Biochemist: What is the starting design, and how does it sit on its target?

Structural biologist: It is a nanobody against a DUF302 domain-containing protein from Sinorhizobium. Structures and binding changes alike come from a model's predictions, not from measurement.

Biochemist: I'll number each chain sequentially, without an antibody scheme.

The target: MVPSDLENGIASHLSFEQTLARLLHGITRRHLKIFATIDFAADAGSVGMDLRPTAIIIFGNPTIGTHLLQDVQTSALDLPLKVLVYQDSRGEIWITHIDPVTIAERHGLGPEARQAAALMRQLLIELAAEAASR

The starting nanobody: QVQLQESGGGLVQAGGSLRLSCAASGYWSSILLIGWYRQAPGKEREFVAAIFSDGDTNYADSVKGRFTISRDNAKNTVYLQMNSLKPEDTAVYYCAAVLLGRFGGLYWGQGTQVTVSS

Structural biologist: The binder's L32, L33, F47, F52 and N58 lie along a target helix, touching residues from E17 to R29. Its CDR3 reaches across to the target's I34, T37 and D39.

Biochemist: The first round tries F52→Y in CDR2, where phenylalanine rests on the target's L24 and H25. Would the variant lose grip?

Structural biologist: Yes, its predicted grip loosens, and the model cannot place it reliably. The added hydroxyl may be hard to accommodate against the helix.

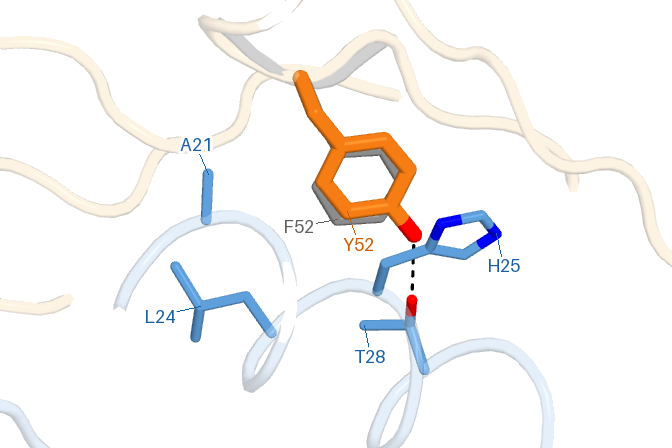
F52→Y near the target's L24 and H25, with the old side chain gray, the new one orange and target residues blue. The close-ups each come from a single predicted structure, whose polar contacts are dashed; the discussion ignores those that don't recur across predictions.

Biochemist: In CDR1, L32 touches the target's E17, L20 and L24. Is L32→P a gain-of-affinity mutation?

Structural biologist: Yes, predicted affinity improves, making this the best design so far. Proline sits on the target's L20 and A21, and new hydrogen bonds join binder S53 to target E17 and the binder's L106 backbone to target T37. Proline may steady the loop.

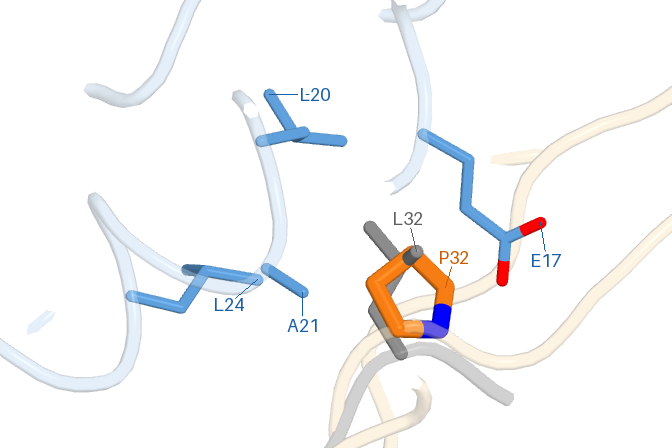
L32→P with the target's E17, L20, A21 and L24.

Biochemist: With P32 in place, CDR3's L100 meets the target's F16, E17, L20 and D39. Does L100→F favour binding or disfavour it?

Structural biologist: It strongly disfavours it in the prediction, leaving no dependable pose. Perhaps the ring cannot fit with the loops as they stand.

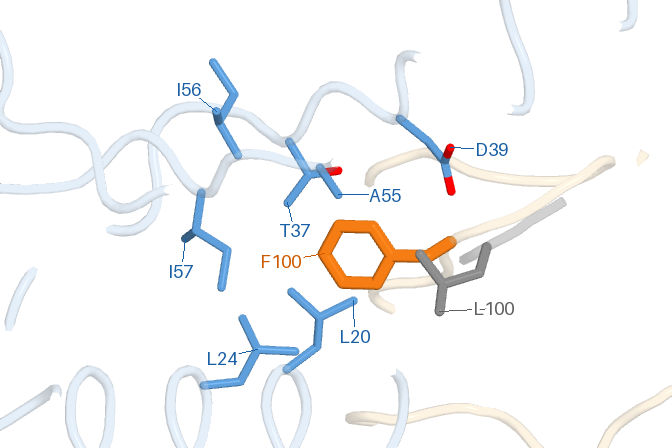
L100→F with the target's L20, T37, D39 and I57.

Biochemist: CDR3's L106 lies against the target's I34 and A36, its backbone bonded to T37. Would L106→T loosen the grip?

Structural biologist: Yes, the modelled grip weakens sharply, and no clear placement emerges. Shorter, more polar threonine probably covers that nonpolar patch poorly.

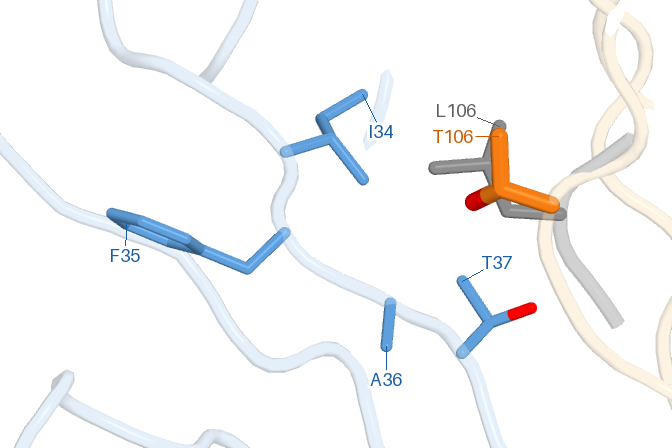
L106→T, laid onto the earlier pose, with the target's I34, A36 and T37.

Biochemist: G101, also in CDR3, makes a backbone hydrogen bond to the target's D39. Does G101→L gain affinity?

Structural biologist: No, predicted affinity falls. Leucine finds no lasting contact and the binder shifts, its L33 trading the target's L24 for H25. The loop may need glycine's flexibility.

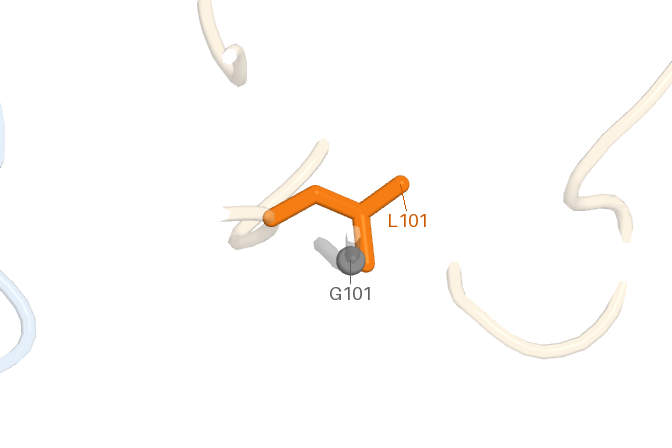
G101→L, with the old binder laid onto the new pose and no target residue close enough to draw.

Biochemist: CDR2's N58 touches the target's H25 and R29 and hydrogen-bonds to T28. Is N58→H favourable or unfavourable?

Structural biologist: Unfavourable, the model says, so we keep the P32 design. Histidine touches the target's T28 and R29 without the hydrogen bond, and the binder's L106 loses its bond to target T37. The ring may be too bulky to preserve that geometry.

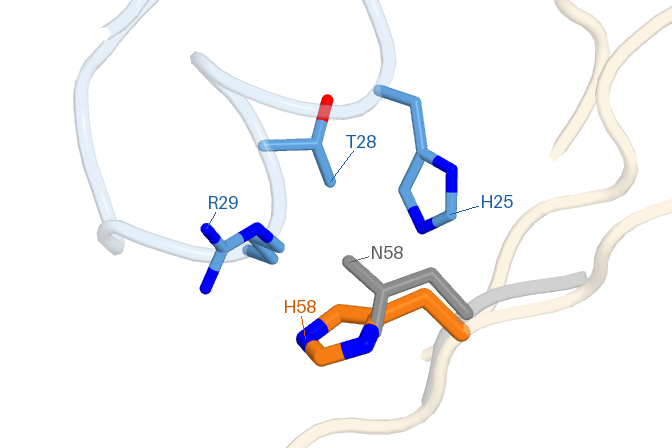
N58→H with the target's H25, T28 and R29.

Biochemist: CDR1's L33 leans on the target's L24. Would an L33→K variant lose grip?

Structural biologist: Yes, its predicted hold is far weaker, with no trustworthy pose. Burying a charge against leucine is probably costly.

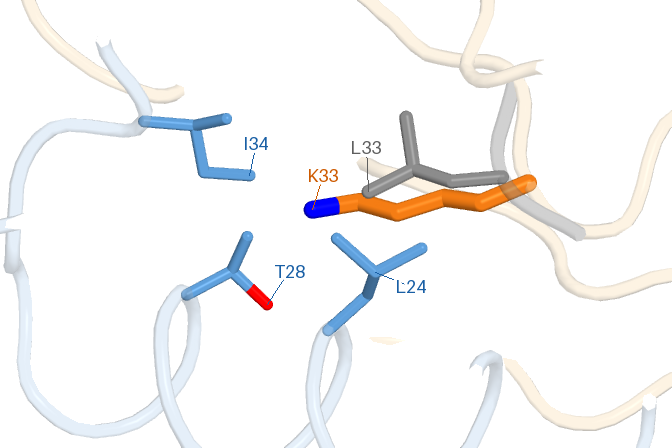
L33→K, laid onto the earlier pose, with the target's L24, T28 and I34.

Biochemist: Nearby, the binder's I31 only grazes the target's E17. Does I31→V raise affinity?

Structural biologist: No, computed affinity is about the same, and I31 stays. Valine is just as peripheral, so the missing carbon seems to matter little.

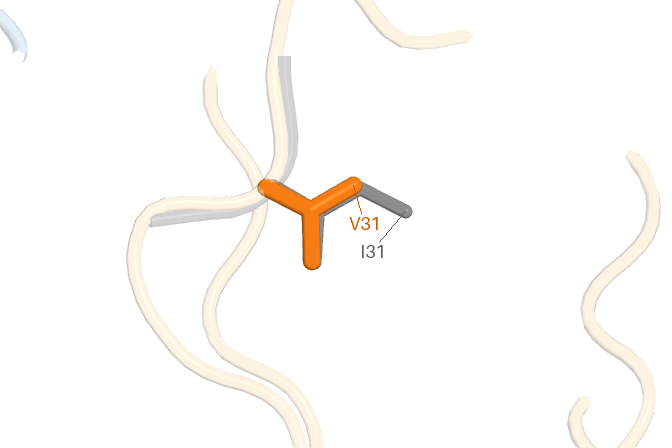
I31→V, with no target residue close enough to draw.

Biochemist: This round combines P32→Y, S53→K, L100→F and R102→H. On the target, P32 touches L20 and A21, S53 bonds to E17, L100 meets F16, E17, L20 and D39, and R102 brushes A42. Does the set favour binding?

Structural biologist: It does in the prediction, and becomes the best design so far. Y32 covers the target's E17, L20 and A21, K53 rests against E17, and H102 remains marginal. F100 settles among the target's L20, T37, A55 and I57, while the backbones of binder L99 and G105 take over bonding to T37. No single mutation can claim the credit, but since L100→F alone fared badly, its value evidently depends on its companions.

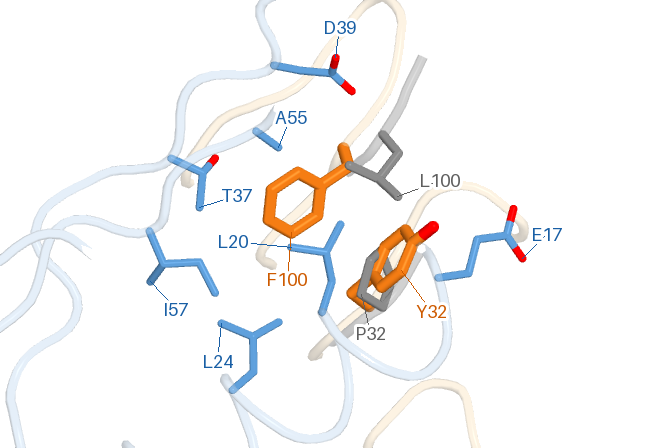
L100→F and P32→Y with the target's E17, L20, T37, A55 and I57.

Biochemist: In this new design, L33 still rests on the target's L24. Would L33→H cost grip?

Structural biologist: Yes, a great deal by the model's estimate, and the pose becomes uncertain. As with lysine, a polar group seems ill suited to this spot.

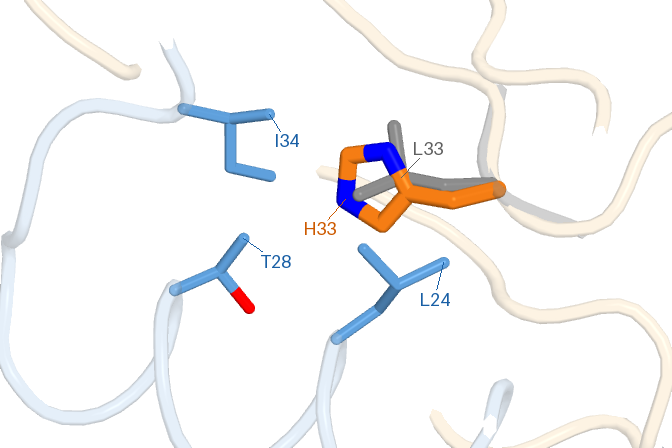
L33→H, laid onto the earlier pose, with the target's L24, T28 and I34.

Biochemist: The binder's L106 now only skims the target's I34 and F35. Is L106→T a gain in affinity here?

Structural biologist: No, it reduces predicted affinity, though less drastically than before. Threonine hardly reaches the target's I34, and binder N58 loses its bond to target T28. The local contacts don't really explain the drop.

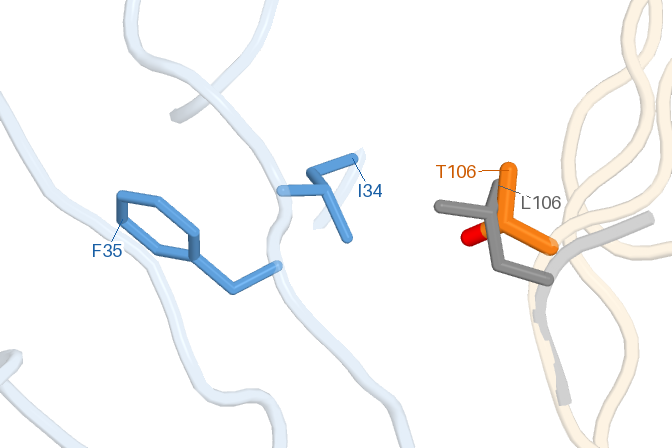
L106→T with the target's I34 and F35.

Biochemist: The binder's F52 now spans the target's L24, H25 and T28. Does F52→P help binding or hinder it?

Structural biologist: It is predicted to hinder it severely, with no convincing placement. Proline removes the broad aromatic face and may distort CDR2.

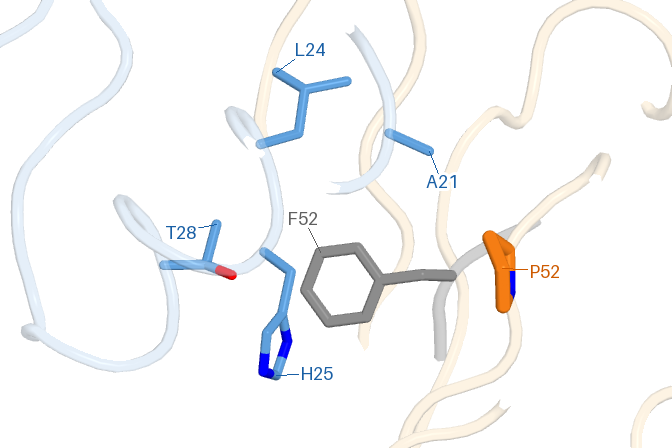
F52→P with the target's A21, L24, H25 and T28.

Biochemist: Next come Y32→L, F100→L, H102→R and L106→E together. On the target, Y32 covers E17, L20 and A21, and F100 meets L20, T37, A55 and I57, while H102 grazes A42 and L106 grazes I34 and F35. Would the grip loosen?

Structural biologist: Yes, the computed grip is far looser, and the pose is unresolved. Losing both aromatic rings could be responsible, as could a charge near the target's I34, but this round cannot separate them.

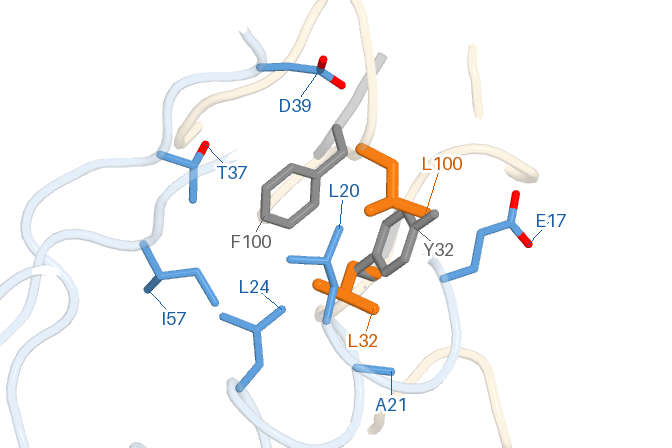
F100→L and Y32→L, laid onto the earlier pose, with the target's E17, L20, A21 and I57.

Biochemist: The binder's N58 still touches the target's H25 and R29 and bonds to T28. Is N58→D a gain-of-affinity mutation?

Structural biologist: Yes, modelled affinity rises, giving a new best design so far. Aspartate forms a salt bridge with the target's R29 and a hydrogen bond to H25. The pose shifts, and binder Y37 bonds to the target's T28 backbone. A compact, negative side chain probably complements the arginine better than asparagine or histidine does.

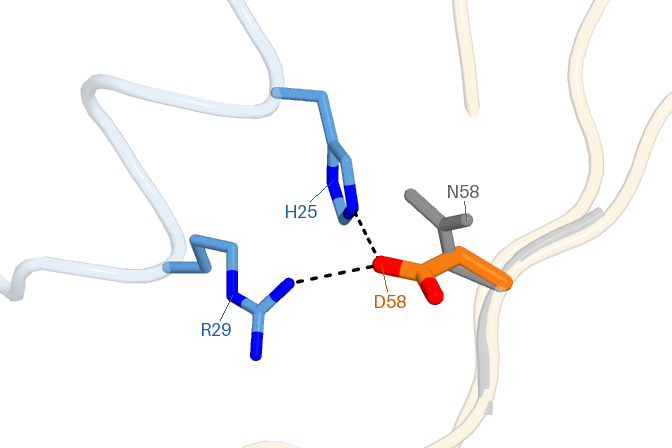
N58→D with the target's H25 and R29, the old binder laid onto the new pose.

Biochemist: With D58 kept, the binder's L33 touches the target's L24 and H25. Does L33→V favour binding or disfavour it?

Structural biologist: The prediction favours it, so V33 is carried forward. Valine contacts the target's A21 and H25, binder Y37 settles against target T28, and binder D54 gains a salt bridge to target R22. A smaller, still nonpolar side chain may let the helix sit closer.

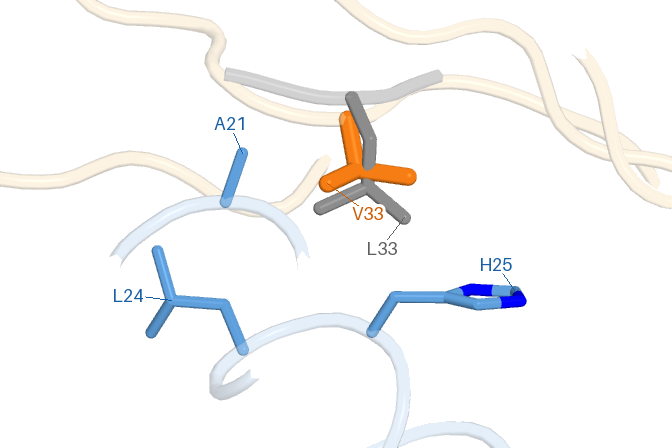
L33→V with the target's A21, L24 and H25.

Biochemist: Now take Y32→W, D56→E, V98→I and G105→E. On the target, Y32 covers E17, L20, A21 and L24, D56 pairs with R22 and R134, V98 touches L24 and T28, and G105 brushes I34. Would this variant lose grip?

Structural biologist: Yes, its predicted grip slackens. W32 no longer reaches the target's L24, E56 keeps only the R134 salt bridge, I98 loses T28, and E105 finds no stable partner. Binder Y37 also lets go of target T28. Larger side chains may crowd a snug interface, though none can be blamed individually.

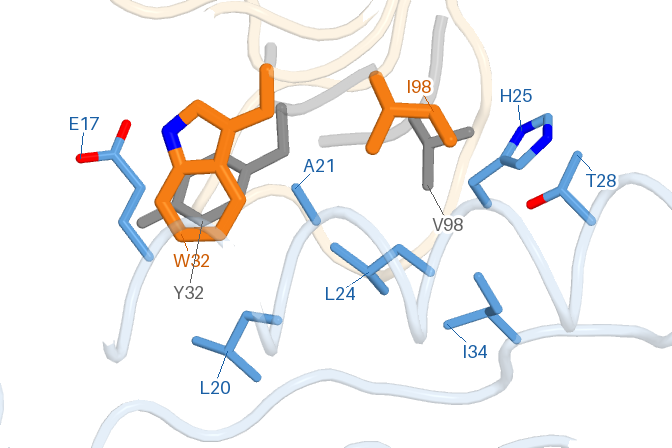
Y32→W and V98→I with the target's L20, A21, L24 and T28.

Biochemist: Which design comes out best overall?

Structural biologist: The one carrying L32→Y, L33→V, S53→K, N58→D, L100→F and R102→H. It is predicted to bind far better than the start, with a confidently modelled interface.

Its sequence: QVQLQESGGGLVQAGGSLRLSCAASGYWSSIYVIGWYRQAPGKEREFVAAIFKDGDTDYADSVKGRFTISRDNAKNTVYLQMNSLKPEDTAVYYCAAVLFGHFGGLYWGQGTQVTVSS

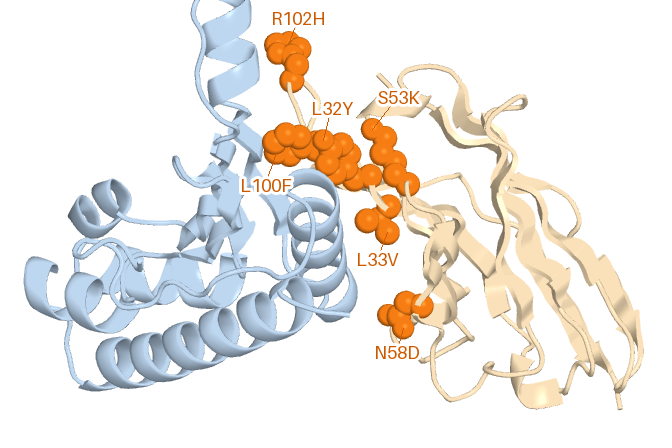
The whole final complex, target pale blue and binder pale orange, with side chains that differ from the start as orange spheres.

Biochemist: So what does this target want from a binder?

Structural biologist: The predictions favour nonpolar cover along the target helix from L20 to T28, supplied by the binder's Y32, a small V33, F52 and V98, with framework Y37 and F47 near the helix's end. Binder F100, given suitable companions, reaches from that helix to the target's strands at T37 and A55, and G101 adds a backbone bond to T37.

Around that core, they favour matched charges: binder D58 facing target R29, D54 and D56 facing R22 and R134, and K53 facing E17. Of these, only D58 is tested alone.

They disfavour lysine or histidine at binder position 33, tyrosine or proline at 52, histidine at 58, leucine at 101 and threonine at 106. Enlarging several interface side chains that already fit also fares worse in the model.